Reshaping a nanobody against a YCII-related protein

The surface this nanobody covered had two parts: a helical stretch mixing charged and nonpolar side chains, and a loop running beside it. Both belong to a YCII-related domain-containing protein from an unclassified Novosphingobium.

Target sequence: MGKYVMVVQSAAVPGKEAEYRDWYDAVHFHEICAIPGITGGRRLEPTGVAMGGDGPQSLVLYEIEADDPGAVMAEMAARSADGRITRSEFMDRSQSKLWIYADREMEG

Starting nanobody: EVQLVESGGGQVETGGSLRLSCQASGSTSSITAMAWFRQRPGKEREFVATILLQRPFITYGSSVKGRFTISRDNAKSTVYLQMNSLKPEDTAVYYCYAALGSTESWGQGTQVTVSS

A model of the two together, with the target as the first chain:
Amino acid sequence: MGKYVMVVQSAAVPGKEAEYRDWYDAVHFHEICAIPGITGGRRLEPTGVAMGGDGPQSLVLYEIEADDPGAVMAEMAARSADGRITRSEFMDRSQSKLWIYADREMEG
Amino acid sequence: EVQLVESGGGQVETGGSLRLSCQASGSTSSITAMAWFRQRPGKEREFVATILLQRPFITYGSSVKGRFTISRDNAKSTVYLQMNSLKPEDTAVYYCYAALGSTESWGQGTQVTVSS
């Protein structure tokens, strides 16, 4: 059983930021958190403090406890295909990116 | 294509209870989730509670967890928000929300006022 973080960046279609936020808060975040292996998450927004350019409009970190993080990804794809994870017309899909990271053990 | 009508708002003293109702009409079979939001004076609208319909899953905003309960009837066209142990900071307009796949519907809101 390992621990991972799924890093999701996304953005709203321009002009639909409030609709996207409300949908994400009420629907999407909870659909994702219902996936076995995802134990919670944090919805984050930029503060305006940055170096090297602006960060994404929306950032979510989902915590994963699973034997295989690839299985979490596969389940998410399956639920998207069968409608258990819904779509939003307010999401700009060209801005959506997702990575899974493992903790790097550091000696301190 | 879905209309939402809230009811049950009103004025109540601190520590009291209210039960909000939201009745959906129209293409209700398209609804994938129902939720409550609220807008406190001078604040942006914020999430309160949701219930997912395709795989029943219920969750709450941290400020109401343990005090509020979302539920729905067997027909799945009405959701409720039972609000207990009310505080003055719960004063807000409460909005019913429904997700319909790629779109959403909002109620007109019902005022809840909690007096000290």
């Amino acid at each position: 059983m390992g621990k991972y973080v799924m890093v999701v960046q996304s953005a709203a279609v321009p002009g639909k930021e409030a609709e996207y936020r409300d949908w994400y808060d009420a629907v999407h975040f909870h659909e994702i958190c219902a996936i076995p292996g995802i134990t919670g998450g944090r919805r984050l927004e930029p503060t305006g403090v940055a170096m090297g350019g602006d960060g994404p409009q929306s950032l979510v970190l989902y915590e994963i406890e699973a034997d295989d993080p690839g299985a979490v990804m596969a389940e998410m794809a399956a639920r998207s295909a069968d409608g258990r994870i819904t779509r939003s017309e307010f999401m700009d899909r060209s801005q959506s990116k997702l990575w899974i990271y493992a903790d790097r053990e550091m000696e301190g | 294509e879905v209309q939402l009508v809230e009811s049950g708002g009103g004025q109540v003293e601190t520590g009291g209870s209210l039960r909000l109702s939201c009745q959906a009409s129209g293409s209700t079979s398209s609804i994938t989730a129902m939720a409550w939001f609220r807008q406190r004076p001078g604040k942006e609208r914020e999430f309160v509670a949701t219930i997912l319909l395709q795989r029943p899953f219920i969750t709450y905003g941290s400020s109401v967890k343990g005090r509020f309960t979302i539920s729905r009837d067997n027909a799945k066209s009405t959701v409720y928000l039972q609000m207990n142990s009310l505080k003055p900071e719960d004063t807000a307009v409460y909005y019913c929300y429904a997700a319909l796949g790629s779109t959403e519907s909002w109620g007109q809101g019902t005022q809840v006022t909690v007096s000290s």

Residues are numbered sequentially along each chain, with no antibody numbering scheme. All structures and outcomes here were computed, and none was tested by experiment. Every swap was made in the binder, starting from the best design so far, the current lead.

Round 1. Threonine 50 to serine was paired with serine 102 to isoleucine. Thr50 had hydrogen-bonded to the backbone of target Ala26 and rested against His30, while Ser102 touched target Glu89. Were the binder to take on both, the predicted result would be a loss of binding. No reliable pose emerged, leaving either swap a suspect.

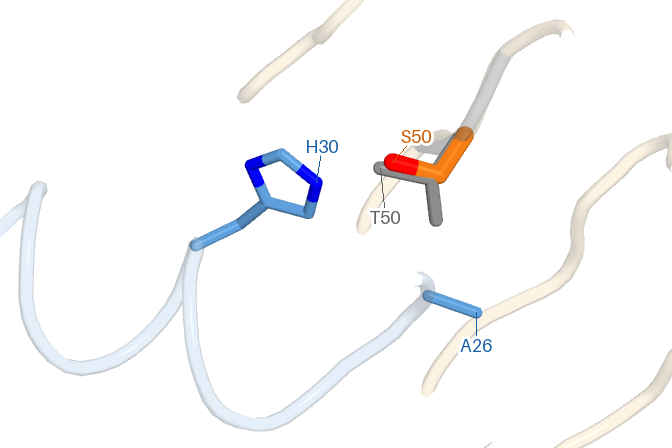
Threonine 50 to serine, overlaid on the earlier pose near Ala26 and His30, with the old side chain gray, the new one orange and target residues blue. In every panel, a dashed line is a polar contact in that particular model; the text counts only contacts that most of the models share.

Round 2. Alanine 35 to tryptophan came with arginine 55 to aspartate. Ala35 had grazed target Ala26, and Arg55 lay against the like-charged target Arg84. With these in place, the binder was predicted to bind worse. Its position was uncertain; perhaps tryptophan was too large for the gap beside the helix.

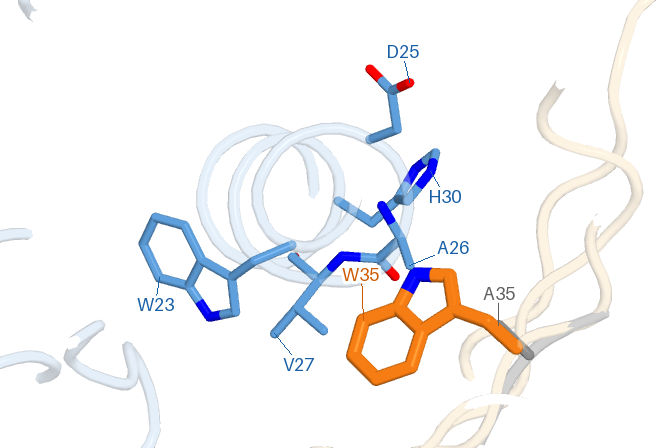
Alanine 35 to tryptophan, overlaid on the earlier pose near target Asp25, Ala26 and Val27.

Round 3. The swaps were alanine 35 to threonine, phenylalanine 57 to tyrosine, threonine 59 to histidine and tyrosine 97 to histidine. Positions 35 and 97 had met target Ala26, positions 57 and 59 touched His30, and 57 also reached Ala34. The prediction: a worse binder. Without a trustworthy pose, no single cause stood out.

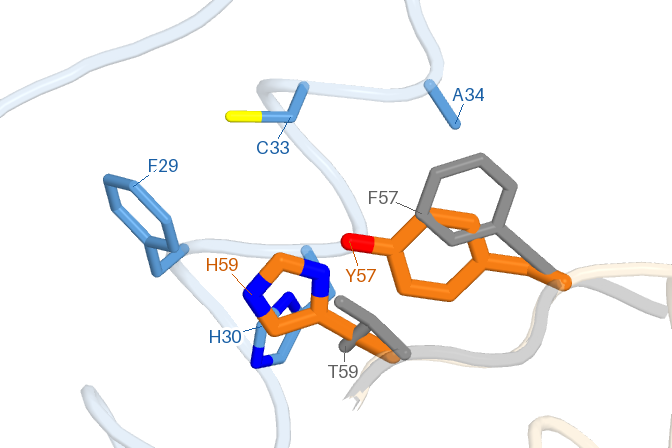
Phenylalanine 57 to tyrosine and threonine 59 to histidine, overlaid on the earlier pose near target His30 and Ala34.

Round 4. Leucine 52 to histidine joined glycine 101 to asparagine. Leu52 had leaned on target His30 and Glu31, and Gly101 brushed target Trp23 and Arg87. The pair seemed unfavorable to predicted binding. The pose was unresolved, possibly from lost nonpolar contact or a less flexible CDR3 loop.

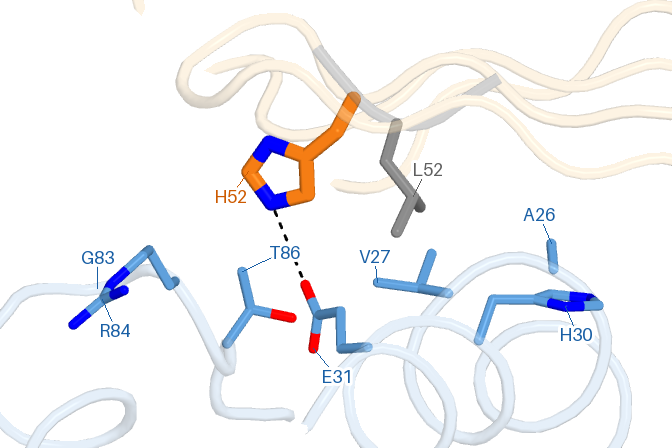
Leucine 52 to histidine near target His30 and Glu31.

Round 5. Arginine 55 to aspartate returned, alongside serine 102 to threonine. The old residues had touched target Arg84 and Glu89, respectively. Adopting both brought a large improvement in predicted binding, and this became the current lead. Asp55 formed a salt bridge with target Arg79 and still touched Arg84. Thr102 made a backbone-to-backbone hydrogen bond with target Glu89, and binder Gln54 bonded to the backbone of target Gly83. Trading repulsion for attraction probably helped, though the swaps shared the credit. In hindsight, tryptophan was round 2's likelier problem.

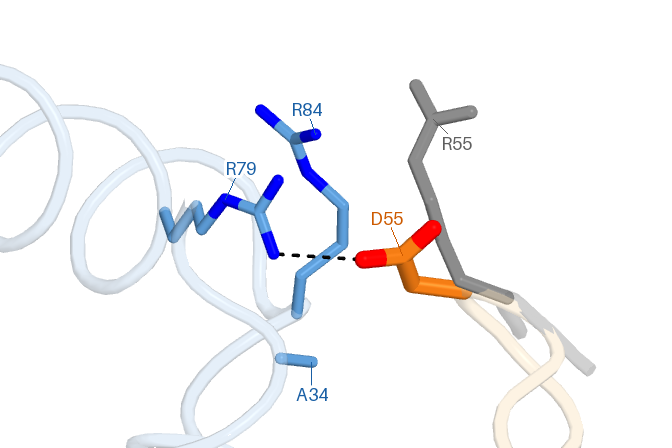
Arginine 55 to aspartate near target Arg79 and Arg84.

Round 6. This round combined leucine 53 to tyrosine, alanine 99 to phenylalanine, threonine 103 to arginine and glutamate 104 to alanine. Leu53 had no lasting contact, Ala99 grazed target Val27, Thr103 grazed target Glu89 and Phe90, and Glu104 rested on Phe90. So equipped, the binder was expected to bind better, and all four were carried forward. Phe99 reached target Trp23, Val27, Thr86 and Ser88, plausibly filling space between helix and loop, while Arg103 formed a salt bridge with target Glu89. Tyr53 stayed clear, Ala104 only skimmed target Phe90, and the binder's Gln54 bond disappeared.

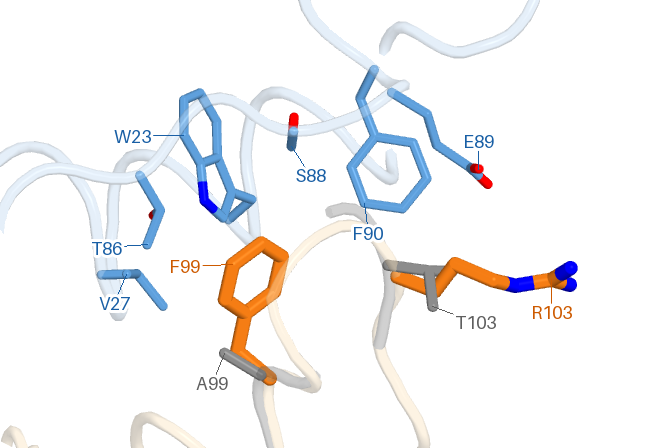
Alanine 99 to phenylalanine and threonine 103 to arginine near target Trp23, Val27, Thr86 and Glu89.

Round 7. Phenylalanine 99 to leucine and threonine 102 to alanine altered the ring touching target Trp23, Val27, Thr86 and Ser88, and the residue bonded to Glu89. The forecast: a far worse binder. Leu99 no longer reached target Ser88, and Ala102 touched Ser88 and Glu89 without the backbone bond. That bond uses no side-chain atoms, so the smaller residues may have let CDR3 sit differently.

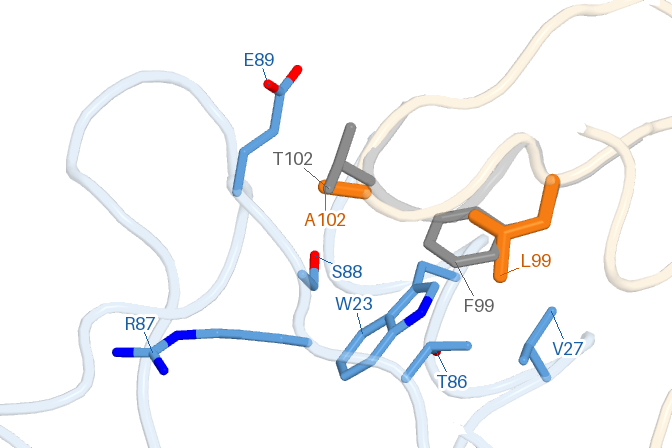
Phenylalanine 99 to leucine and threonine 102 to alanine near target Trp23, Ser88 and Glu89.

Round 8. The swaps were threonine 50 to isoleucine, phenylalanine 57 to valine, phenylalanine 99 to arginine and arginine 103 to tyrosine. On the target, these positions had held Ala26 and His30; His30, Cys33 and Ala34; the patch around Trp23; and Glu89, respectively. The set appeared strongly unfavorable to predicted binding. No dependable pose remained, perhaps because a hydroxyl, two rings and a salt bridge went at once.

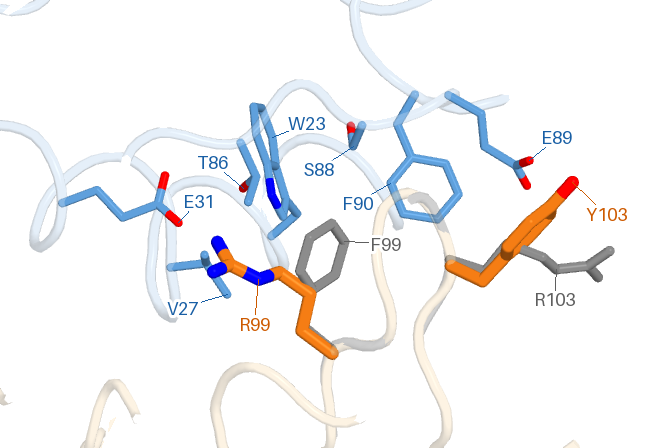
Phenylalanine 99 to arginine and arginine 103 to tyrosine, overlaid on the earlier pose near target Trp23 and Glu89.

Round 9. Threonine 32 to asparagine accompanied isoleucine 58 to proline. Thr32 had skimmed target Thr86, and Ile58 had no steady partner. Making both swaps left predicted binding about the same, and the current lead stayed. Asn32 settled against target Thr86, but binder Phe57 lost target His30 and Cys33, so gains and losses may have cancelled.

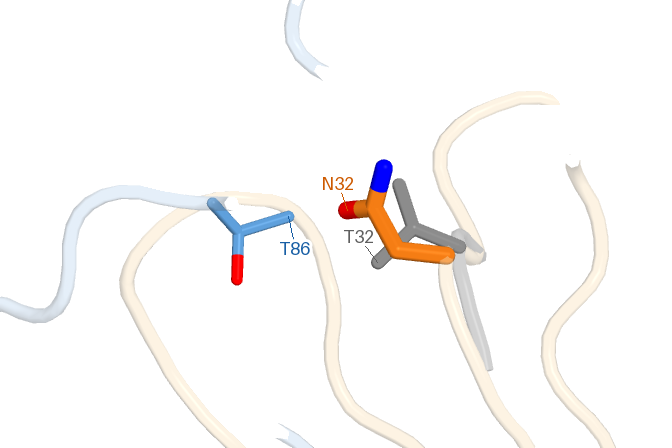
Threonine 32 to asparagine beside target Thr86.

Round 10. Alanine 35 to valine, phenylalanine 57 to tyrosine, glycine 101 to alanine and arginine 103 to asparagine went in together. Ala35 and Phe57 had faced the target helix, Gly101 brushed target Thr86 and Arg87, and Arg103 paired with target Glu89. With these in place, the binder was modelled to bind much worse. The pose was unreliable; crowding and the missing positive charge were both possible causes.

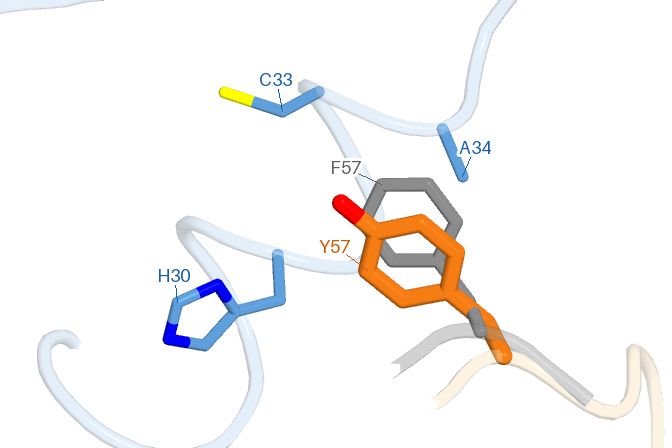
Phenylalanine 57 to tyrosine near target His30, Cys33 and Ala34.

Round 11. Alanine 35 to isoleucine and glycine 101 to leucine enlarged residues that had only grazed the target, the first at Ala26 and the second at Thr86 and Arg87. The computed verdict: a far worse binder. Again no convincing pose formed. Every enlargement at either position had ended this way, suggesting little spare room, although none was tried alone.

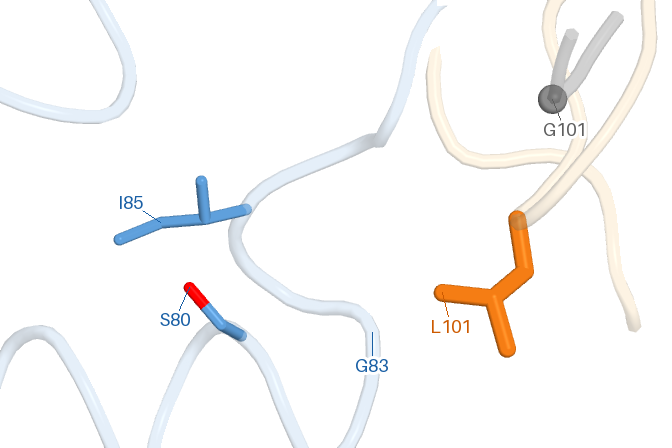
Glycine 101 to leucine near target Ser80, Gly83 and Ile85.

Round 12. Aspartate 55 to tryptophan came with phenylalanine 99 to methionine. Asp55 had met target Arg79 and Arg84, and Phe99 spanned the target's helix and loop. The pair looked highly unfavorable to predicted binding. Trp55 touched target Arg84 but could not form the salt bridge, and Met99 kept only target Trp23 and Val27. Both changes likely loosened the hold on the loop side.

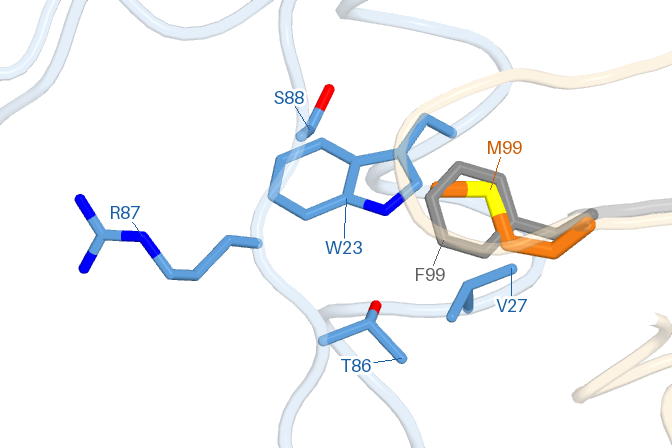
Phenylalanine 99 to methionine near target Trp23, Val27, Thr86 and Ser88.

Round 13. Leucine 52 to histidine joined phenylalanine 57 to tryptophan. Leu52 had covered target His30 and Glu31, and Phe57 covered target His30, Cys33 and Ala34. Were both adopted, predicted binding would fall. His52 only brushed target Glu31, while Trp57 lay on His30 and Glu31, leaving Cys33 and Ala34. Nonpolar coverage of the helix probably suffered.

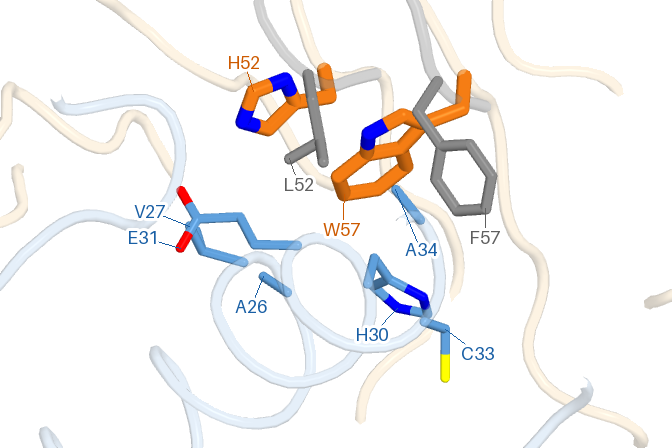
Phenylalanine 57 to tryptophan and leucine 52 to histidine near target His30, Glu31 and Ala34.

Round 14. Leucine 52 to isoleucine was paired with tyrosine 97 to serine. Leu52 had touched target His30 and Glu31, and Tyr97 sat on target Ala26. Carrying these, the binder was expected to bind far worse. Ile52 met target Val27 instead, and Ser97 had no stable contact. Binder Phe99 traded target Thr86 for Asp22 and Ala26, perhaps drifting into the tyrosine's vacated space, and the bridge to target Arg79 broke.

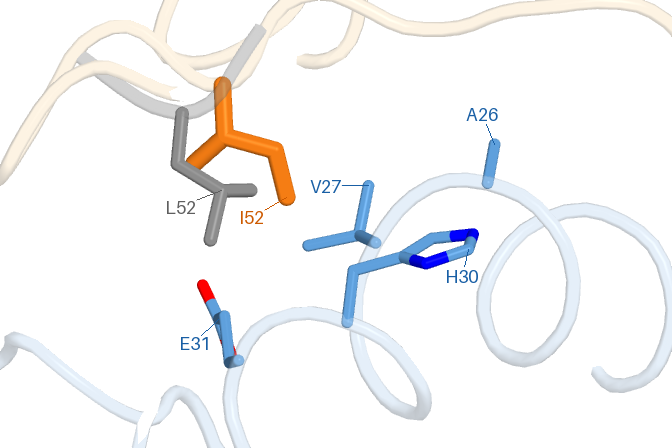
Leucine 52 to isoleucine near target Val27, His30 and Glu31.

Round 15. Aspartate 55 to alanine and phenylalanine 57 to lysine replaced the partner of target Arg79 and the ring over target His30, Cys33 and Ala34. The prediction: a much worse binder. The nanobody shifted, leaving Ala55 without a steady contact and Lys57 grazing target Asp22 and Ala26. CDR3 lost contacts with target Ser88 and Glu89, suggesting that CDR2 had helped position the whole binder.

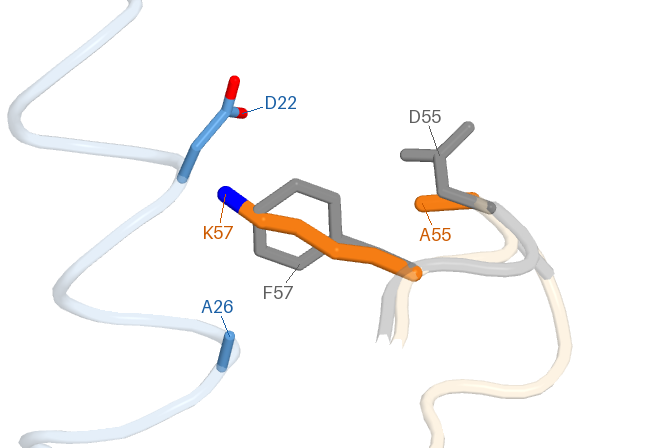
Phenylalanine 57 to lysine and aspartate 55 to alanine, with the old binder overlaid on the new pose near target Asp22 and Ala26.

Round 16. Threonine 28 to valine and leucine 100 to tyrosine changed two residues with no lasting target contact. The pair appeared favorable to predicted binding and entered the current lead. Neither new residue engaged the target, so direct contacts did not explain the gain. Subtle loop reshaping may have helped: binder Ala33 reached target Val27, Thr102 reached target Arg87, and Gln54 regained its bond to target Gly83.

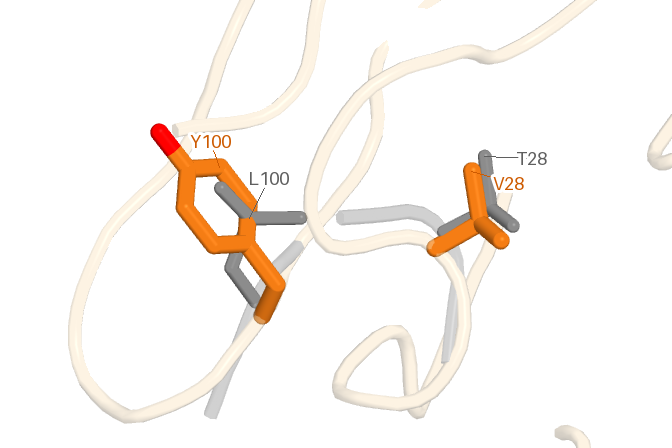
Threonine 28 to valine and leucine 100 to tyrosine, with no target residue near enough to draw.

Round 17. Threonine 32 to asparagine came with phenylalanine 57 to leucine. Thr32 had rested on target Thr86, and Phe57 on target His30, Cys33 and Ala34. Taking on both would leave predicted binding essentially unchanged, so neither was kept. Asn32 still touched target Thr86, while Leu57 only skimmed His30 and Ala34. Apparently a ring at 57 was not essential here.

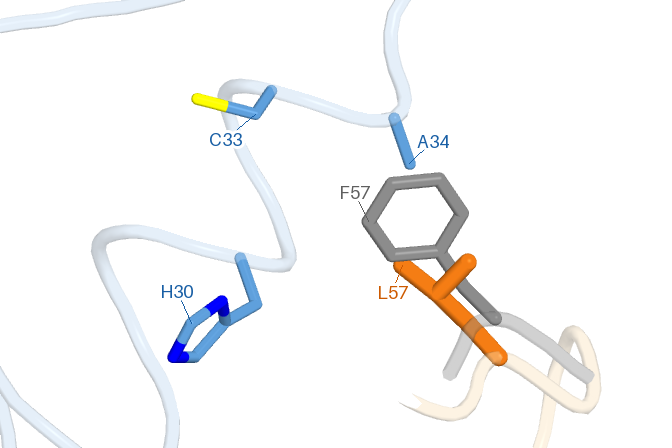
Phenylalanine 57 to leucine near target His30, Cys33 and Ala34.

Round 18. Glutamine 54 to glycine accompanied phenylalanine 99 to histidine. Gln54 had bonded to target Gly83, and Phe99 touched target Trp23, Val27, Thr86 and Ser88. With these in place, the binder was predicted to bind about equally well, and the current lead held. Gly54 lost the bond, but His99 kept target Trp23, Val27 and Thr86, adding hydrogen bonds to Thr86 and the Arg87 backbone. A flat ring with polar atoms may have offset the losses.

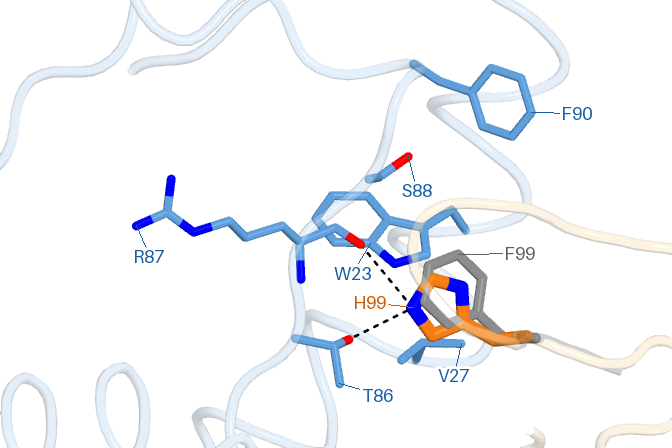
Phenylalanine 99 to histidine near target Trp23, Val27, Thr86 and Arg87.

The best design overall came from round 16 and carried the swaps of rounds 5, 6 and 16. It was predicted to bind far better than the start, with a confidently modelled interface.

Final nanobody: EVQLVESGGGQVETGGSLRLSCQASGSVSSITAMAWFRQRPGKEREFVATILYQDPFITYGSSVKGRFTISRDNAKSTVYLQMNSLKPEDTAVYYCYAFYGTRASWGQGTQVTVSS

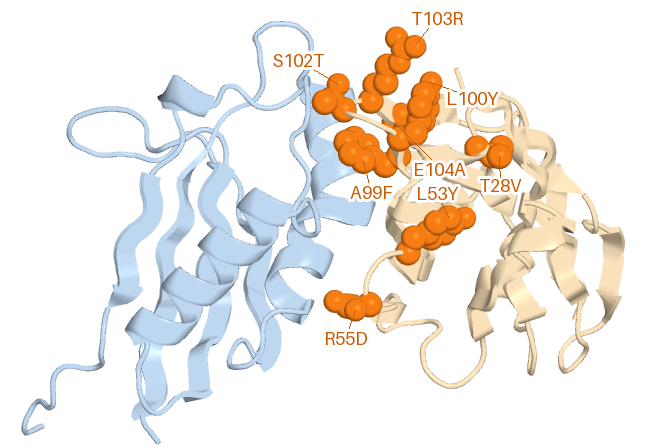
The final complex, with the target pale blue, the binder pale orange and side chains that differ from the start as orange spheres.

The predictions favored a binder that held both helix and loop. Binder framework residues Phe37, Phe47 and Trp106 covered the helix, while Glu44 and Arg45 paired with target Arg21 and Asp22; none of these was varied. Around target Ala26 and His30, the favored binder residues were Thr50 and Thr59 for hydrogen bonds, Leu52 and Tyr97 for close packing, and a nonpolar phenylalanine or leucine at 57.

Toward the loop, the predictions favored a flat ring at binder position 99, phenylalanine or histidine, against target Trp23, Val27 and Thr86, and threonine at 102 bonded to target Glu89. Aspartate at 55 and arginine at 103 complemented nearby target charges and arrived in improved designs, though their salt bridges were not among the final model's contacts. Since swaps always came in groups, the cautions are tentative: avoid enlarging binder Ala35 or Gly101, shrinking Tyr97, putting a positive charge at 55 or 57, or replacing the ring at 99 with a flexible chain.